Designing a minibinder against arsenate reductase

The target is arsenate reductase from Actinomycetota.

Target sequence: MAVAEELGVEHDVVLYMKSPPDRATLERIVSGLEDPVEDLVRKDAKFKDLGLNADDYVGNPAAVVDLLVDHKALMQRPLIVKGDAAIIGRPKDRIGEFLTGS

Starting binder: SEAILRAIGKNLSFGEEDPELKKLSKKGFKSPEAIKKAIKILRKRRKKNKKSKKFDEERQEDLQDAIDILEVALEIAQQ

The predicted pose of the binder on its target:
């Protein structure tokens, strides 16, 4: 009980604002993401320039991970990880709810 | 909690050219005062970028995201 509280308080929150994680970490994050997995891929001009089809990533964690490992600039941000769960930190209200909830 | 605020602080790295933000980022955001100071600096940077001839949309988004996160952190710290 005390060990679980201590671990929950000290080690469970990681924030990604620019540098994407390595593949192993990204796979773990995607498995706990509380957003549709395809939302982790930015569909900006860079995405379009690659000739990619957004439909290919809907509900497809493996395709999302492969894409983001090869094209790190396409990762949506801010990405907030708390324990085994993760969210995309938009809109602002979502951040507070995520950080203060269990 | 204090651990959540420290984790936020460690991940808000905003340019090596701003020693004050770098110092705050490295120490974490342990007090409402430190968080308010960081927000004030970031708001200045957001205003400067918005008025720049070379307006950087991604930088503007990143600055806004950072301000939002710190404003949430400030709210938590004041409870």
């Amino acid at each position: 009980m005390a060990v679980a509280e201590e671990l929950g308080v000290e080690h469970d929150v990681v924030l990604y604002m620019k540098s994407p994680p390595d593949r192993a970490t990204l796979e773990r994050i995607v498995s706990g993401l509380e957003d549709p997995v395809e939302d982790l891929v930015r569909k900006d001009a860079k995405f379009k320039d690659l000739g990619l089809n957004a439909d290919d990533y809907v509900g497809n964690p493996a395709a999302v991970v492969d894409l983001l490992v090869d094209h790190k600039a396409l990762m949506q941000r801010p990405l907030i990880v708390k324990g085994d769960a993760a969210i995309i930190g938009r809109p602002k209200d979502r951040i507070g709810e995520f950080l203060t909830g269990s | 909690s204090e651990a959540i605020l420290r984790a936020i602080g460690k991940n808000l790295s905003f340019g090596e050219e701003d020693p004050e933000l770098k110092k705050l980022s490295k120490k974490g955001f342990k007090s409402p005062e430190a968080i308010k100071k960081a927000i004030k600096i970031l708001r200045k940077r957001r205003k400067k970028n918005k008025k720049s001839k070379k307006f950087d949309e991604e930088r503007q988004e990143d600055l806004q995201d950072a301000i939002d996160i710190l404003e949430v952190a400030l709210e938590i710290a004041q409870q």

Every structure and effect described here comes from computer prediction, and none is measured.

We begin with glutamate in place of the binder's Lys36, a residue in helix 3 with no steady target contact. Modeling suggests that the binder retains its affinity. The glutamate also stays clear of the target, which probably explains why the charge reversal matters so little. The starting design stands.

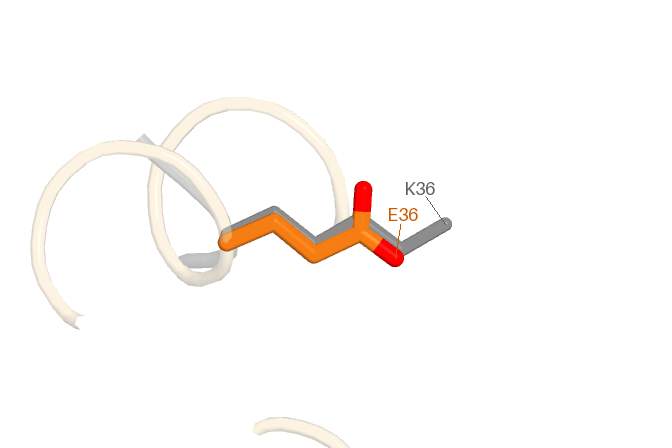
Glutamate in place of Lys36, with no target residue near enough to draw; in close-ups, old side chains are gray, new ones orange and target residues blue. Throughout, dashed lines are the polar contacts of just the one model drawn; the discussion ignores those that don't recur across predictions.

The next variant has glutamate in place of Asn11, which packs on the target's Leu15 from helix 1, and arginine in place of Asp65, which sits in helix 4, against the target's Pro78 and salt-bridged to its Arg90. Predicted engagement of the target wanes. Glu11 gains hydrogen bonds to the target's backbone at Met17 and Lys18, but Arg65 puts a positive charge beside Arg90. Trading attraction for repulsion is a plausible cause, though the swaps are not tested separately. Both are dropped.

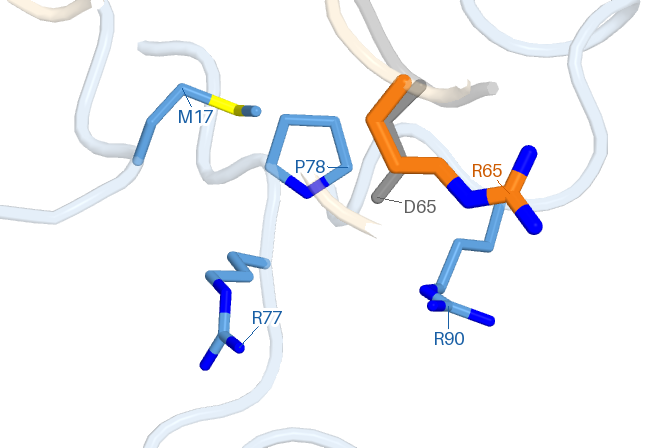
Arginine in place of Asp65, with the target's Met17, Arg77, Pro78 and Arg90.

Now take phenylalanine in place of Asn11 and tryptophan in place of Asp68, whose original side chains rest on the target's Leu15 and Lys92, respectively. The target is predicted to be engaged far worse than by the starting design. The model cannot place the binder reliably, so there are no contacts to interpret. Either ring might be too bulky, and neither is kept.

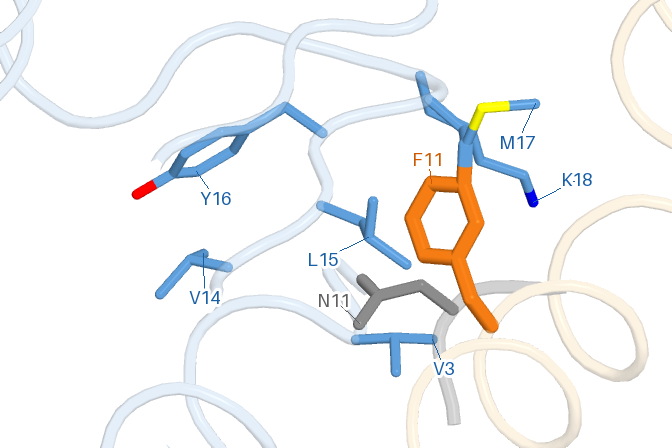
Phenylalanine in place of Asn11, with the target's Val3 and Val14 through Lys18.

Near the start of helix 1, we try phenylalanine in place of Ile4, which packs on the target's Leu99. Modeling suggests that the binder gains affinity. The ring reaches the target's Ile95 as well as Leu99, and the binder's Ala3 settles against the target's Val13. A larger nonpolar side chain probably covers this hydrophobic patch more fully. This becomes the best design so far.

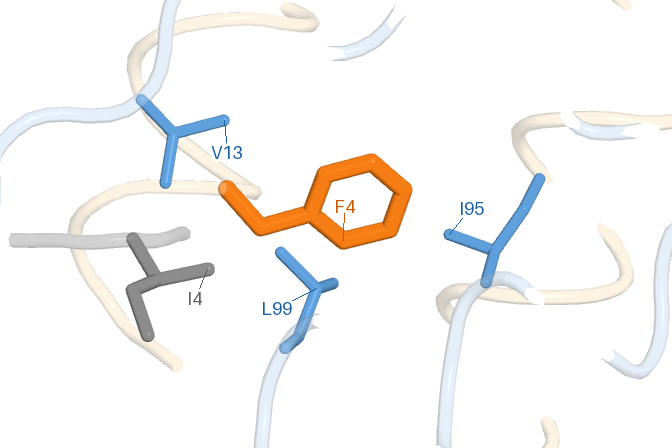
Phenylalanine in place of Ile4, with the target's Val13, Ile95 and Leu99.

Onto that design go glutamine in place of Ser1, which grazes the target's Glu10, and tyrosine in place of Asn11, which now packs on the target's Leu15 and Met17 and hydrogen-bonds to the Leu15 backbone. Predicted engagement falls sharply. Gln1 makes no lasting contact, and Tyr11 keeps only Met17. The binder shifts, taking Phe4 off the target's Ile95 and Ala7 off its Val13. The tyrosine may pry helix 1 away, although the glutamine could contribute. Both swaps are discarded.

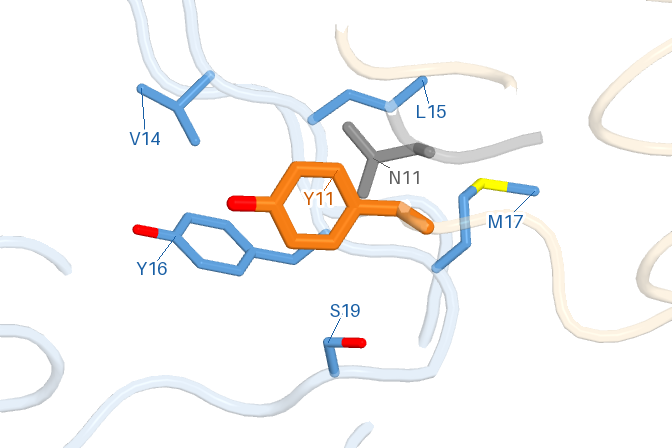
Tyrosine in place of Asn11, with the target's Val14 through Met17 and Ser19.

Consider glycine in place of Asn11, the residue lying against the target's Leu15 and Met17. The target is predicted to be engaged about as well as by the best design so far. Glycine only brushes those residues and the hydrogen bond disappears, but the binder's Ala7 gains contact with the target's Val14. Closer helix packing may offset the loss. The design keeps Asn11 for now.

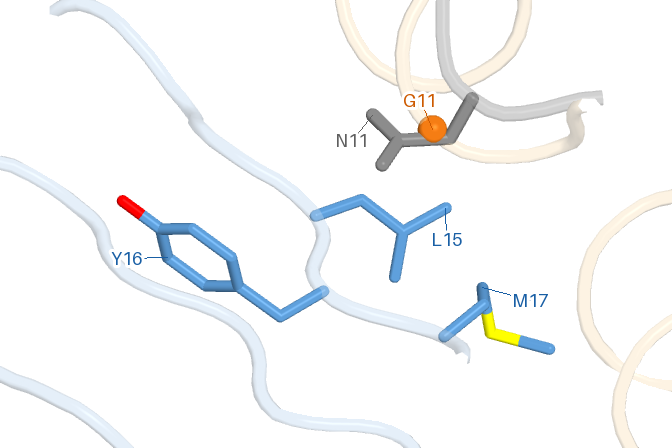
Glycine in place of Asn11, with the target's Leu15, Tyr16 and Met17.

Next comes aspartate in place of Phe4, the ring on the target's Ile95 and Leu99. Modeling suggests that the binder loses affinity. Asp4 finds no steady partner, the binder moves, and its Ala3 and Ala7 leave the target's Val13. A carboxylate is costly to bury against hydrocarbon, so this end of helix 1 likely loses its anchor. Phe4 stays.

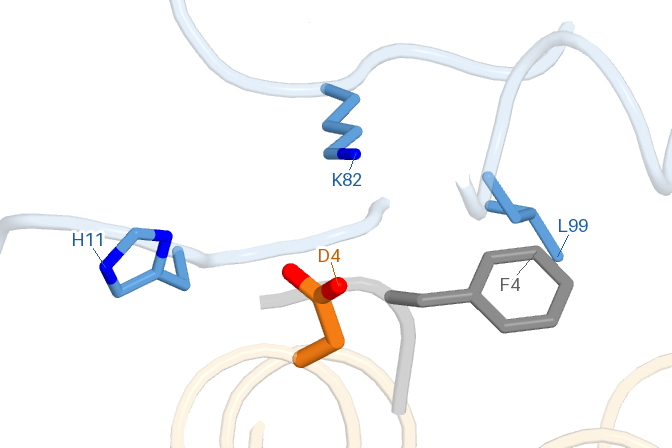
Aspartate in place of Phe4, with the target's His11, Lys82 and Leu99.

In helix 4, we put glutamine in place of Asp62, which forms salt bridges with the target's Lys18 and Arg77. Predicted engagement persists essentially unchanged. Gln62 makes only a glancing contact with Lys18, and the binder's Glu58 also loses its bridge to that lysine. These ion pairs seem to add little, perhaps because water competes for them. The swap is not adopted.

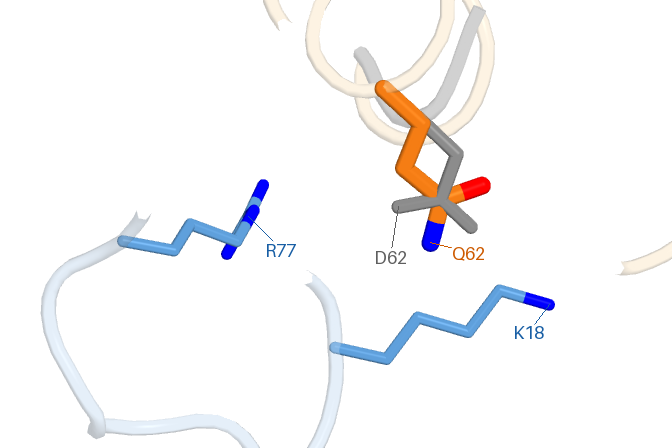
Glutamine in place of Asp62, with the target's Lys18 and Arg77.

Here phenylalanine in place of Asn11 is tried alone, replacing the amide that hydrogen-bonds to the target's Leu15 backbone. The target is predicted to be engaged worse than by the best design so far. Phe11 packs on Leu15, but the binder is displaced, and helix 1 loses its hold on the target's Val13 and Ile95. The tyrosine variant shifts similarly, suggesting too little room for a ring here. The swap is set aside.

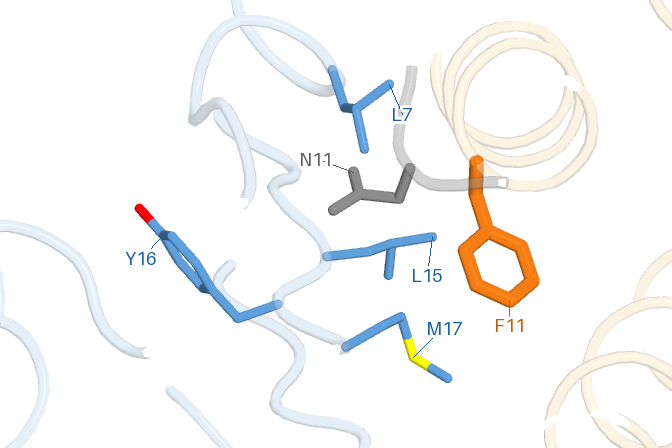
Phenylalanine in place of Asn11, with the target's Leu7, Leu15, Tyr16 and Met17.

Another variant carries tryptophan in place of Val72, a helix 4 residue nestled against the target's Lys92 and Ile95. Modeling suggests a large loss of affinity. No dependable arrangement of the complex emerges. Presumably the indole is too big for the space that valine fills against this target helix. Val72 remains.

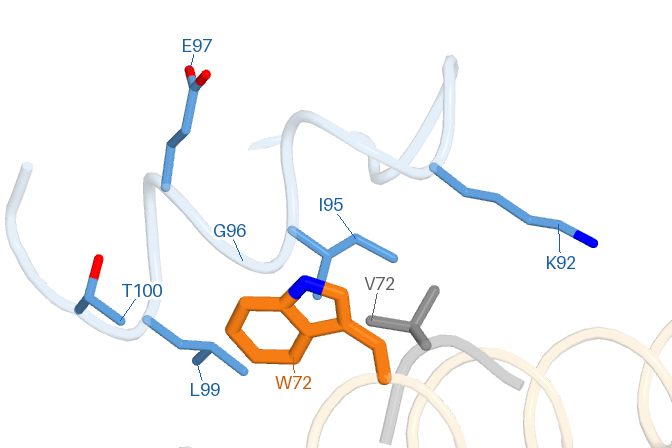
Tryptophan in place of Val72, with the target's Lys92, Ile95, Gly96, Glu97, Leu99 and Thr100.

One helical turn back, we try aspartate in place of Ile69, which packs on the target's Leu15, Met17 and Pro78. Predicted engagement drops steeply, and the binder's position becomes uncertain. All of the isoleucine's partners are nonpolar, so the swap probably both removes packing and forces a charge into a hydrophobic site. Ile69 is retained.

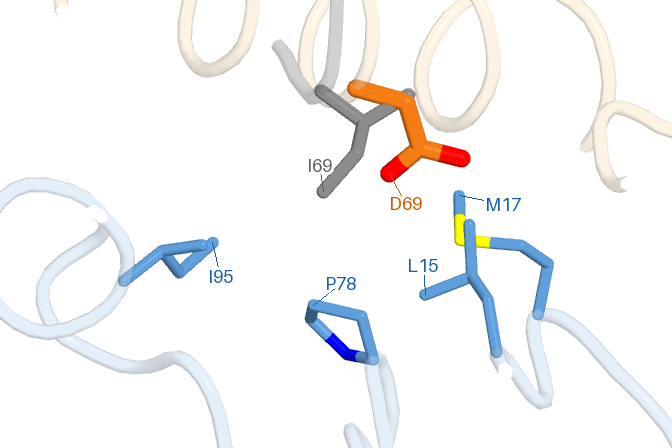
Aspartate in place of Ile69, with the target's Leu15, Met17, Pro78 and Ile95.

Now we combine proline in place of Ser13, in the loop after helix 1, with asparagine in place of Gln64, in helix 4. Neither original residue touches the target steadily. The target is predicted to be engaged better than by the best design so far. Pro13 packs on the target's Met17, while Asn64 stays out of contact. Proline may add nonpolar surface and stiffen the loop, but the credit belongs to the pair, and both swaps are carried forward.

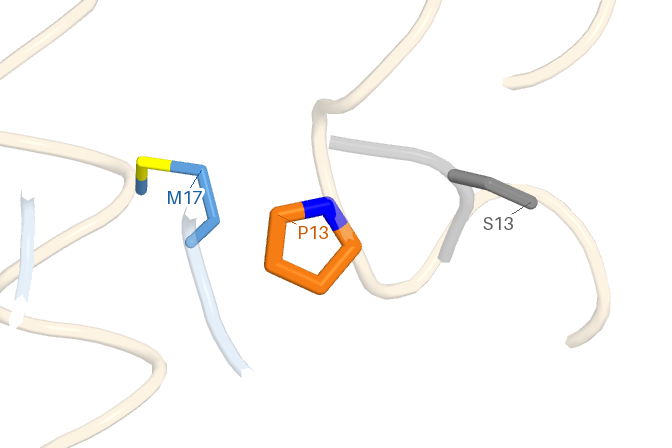
Proline in place of Ser13, with the target's Met17.

The following variant has valine in place of Ile8, which skims the target's Leu15, and isoleucine in place of Val72, which rests on its Lys92 and Ile95. Modeling suggests that the binder retains its affinity. Each new residue keeps the same partners. Position 72 apparently tolerates a small increase in size, unlike the jump to tryptophan. Neither swap is taken up.

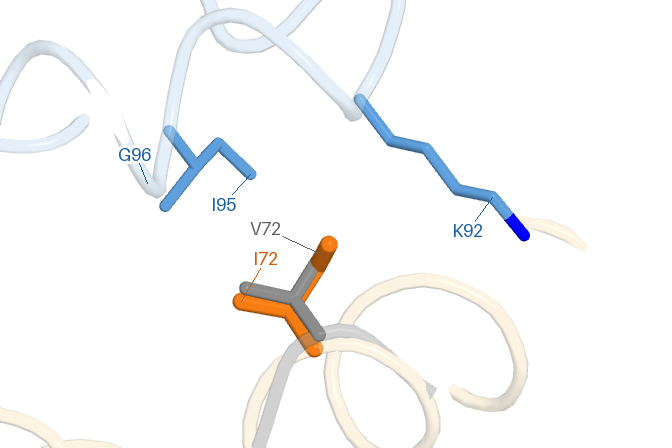
Isoleucine in place of Val72, with the target's Lys92, Ile95 and Gly96.

We next pair arginine in place of Asn11, still hydrogen-bonded to the target's Leu15, with glutamine in place of Glu71, which is salt-bridged to its Lys92. Predicted engagement weakens. Arg11 lies on the target's Leu15 and Tyr16 without the hydrogen bond, and neutral Gln71 scarcely reaches Lys92. Either lost interaction, or the arginine's bulk, could be responsible. Both swaps are dropped.

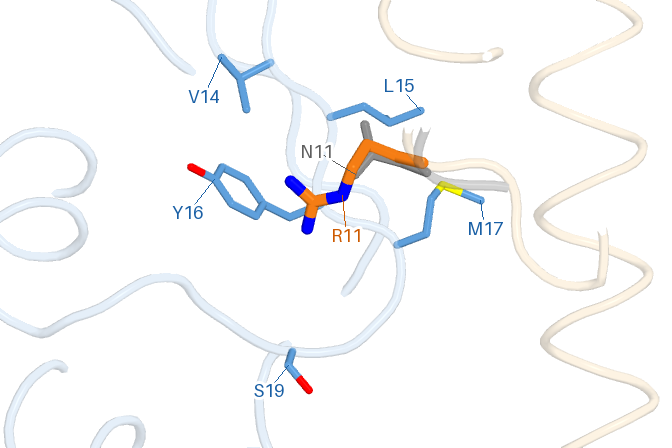
Arginine in place of Asn11, with the target's Val14 through Met17 and Ser19.

At the binder's amino terminus, take aspartate in place of Ser1, which now hydrogen-bonds to the target's Glu10. The target is predicted to be engaged worse than by the best design so far. Asp1 lacks that bond and only grazes the target's Val13 and Leu99. A carboxylate is probably a poor neighbor for both the glutamate and the nonpolar patch. Ser1 stays.

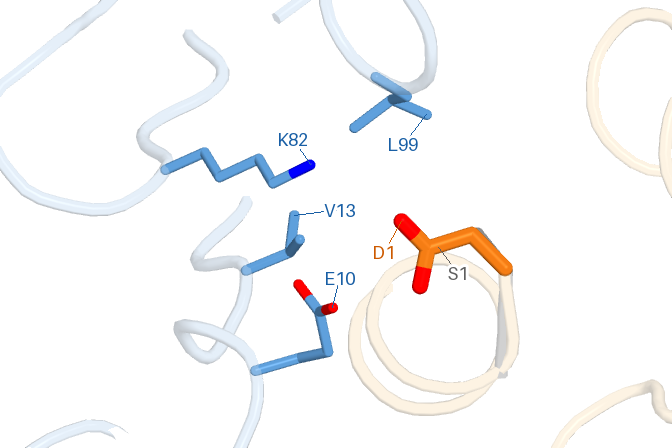
Aspartate in place of Ser1, with the target's Glu10, Val13, Lys82 and Leu99.

Back in helix 4, we put tyrosine in place of Asp68 and aspartate in place of Glu71. Both original residues form salt bridges with the target's Lys92. Modeling suggests that the binder loses affinity. Asp71 keeps its bridge, while Tyr68 packs on the target's Pro78 and Lys92 and hydrogen-bonds to its backbone at Gly89 and Lys92. These contacts do not readily explain the decline, though losing the charge at position 68 may matter. The pair is not kept.

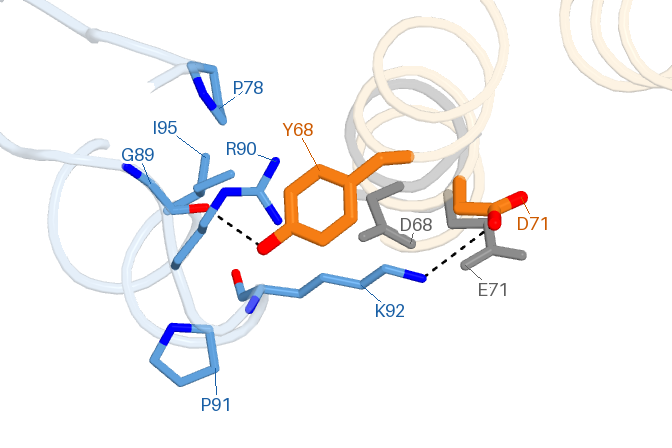
Tyrosine in place of Asp68 and aspartate in place of Glu71, with the target's Pro78, Gly89 through Lys92, and Ile95.

We return to glycine in place of Asn11, which still packs on and hydrogen-bonds to the target's Leu15, this time with Pro13 and Asn64 present. Predicted engagement intensifies. Gly11 itself makes only light contact, but the binder's Ala7 reaches the target's Val14, its Lys10 forms a backbone hydrogen bond to the target's Lys18, and its Pro13 packs on that lysine. Several salt bridges from helix 4 are lost. Removing the side chain seems to let helix 1 and the loop sit closer. The same swap made little difference earlier, so its value appears to depend on the surrounding sequence. It is kept.

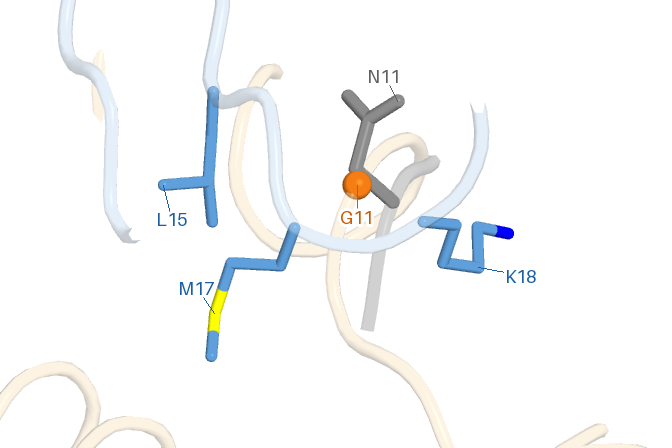
Glycine in place of Asn11, with the target's Leu15, Met17 and Lys18.

This variant is the best overall. With Phe4, Gly11, Pro13 and Asn64, it is predicted to bind far better than the starting design, and its interface is modeled with confidence.

Final binder: SEAFLRAIGKGLPFGEEDPELKKLSKKGFKSPEAIKKAIKILRKRRKKNKKSKKFDEERQEDLNDAIDILEVALEIAQQ

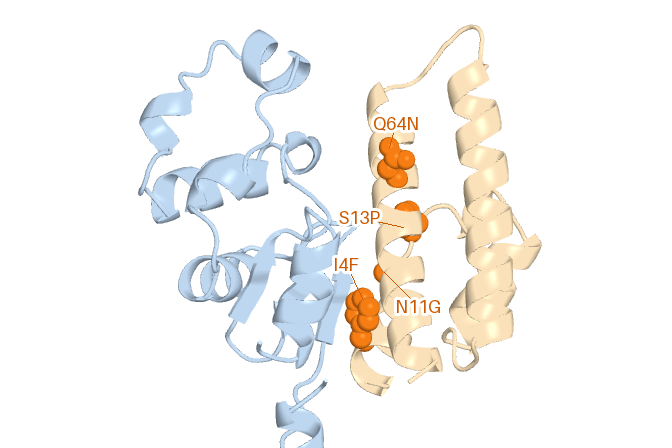
The final complex, with the target pale blue, the binder pale orange and side chains that differ from the start as orange spheres.

For this target, the predictions favor nonpolar packing with closely matched sizes. Binder position 4 suits an aromatic ring against the target's Ile95 and Leu99, position 69 a hydrophobic side chain against its Leu15 and Pro78, and position 72 valine or isoleucine against its Lys92 and Ile95. Along the target's Val13 through Lys18, they favor a close approach, with alanines at binder positions 3 and 7, glycine at 11 and proline at 13, the proline tested only alongside Asn64.

Acidic side chains on helix 4 complement the target's Arg42, Lys46, Arg77, Arg90 and Lys92. The predictions lean toward keeping the binder's Asp65, Asp68 and Glu71, though each is changed only in paired swaps, while the charge at position 62 looks dispensable. They argue against aspartate at binder positions 1, 4 and 69, bulky residues at 11, and tryptophan at 72.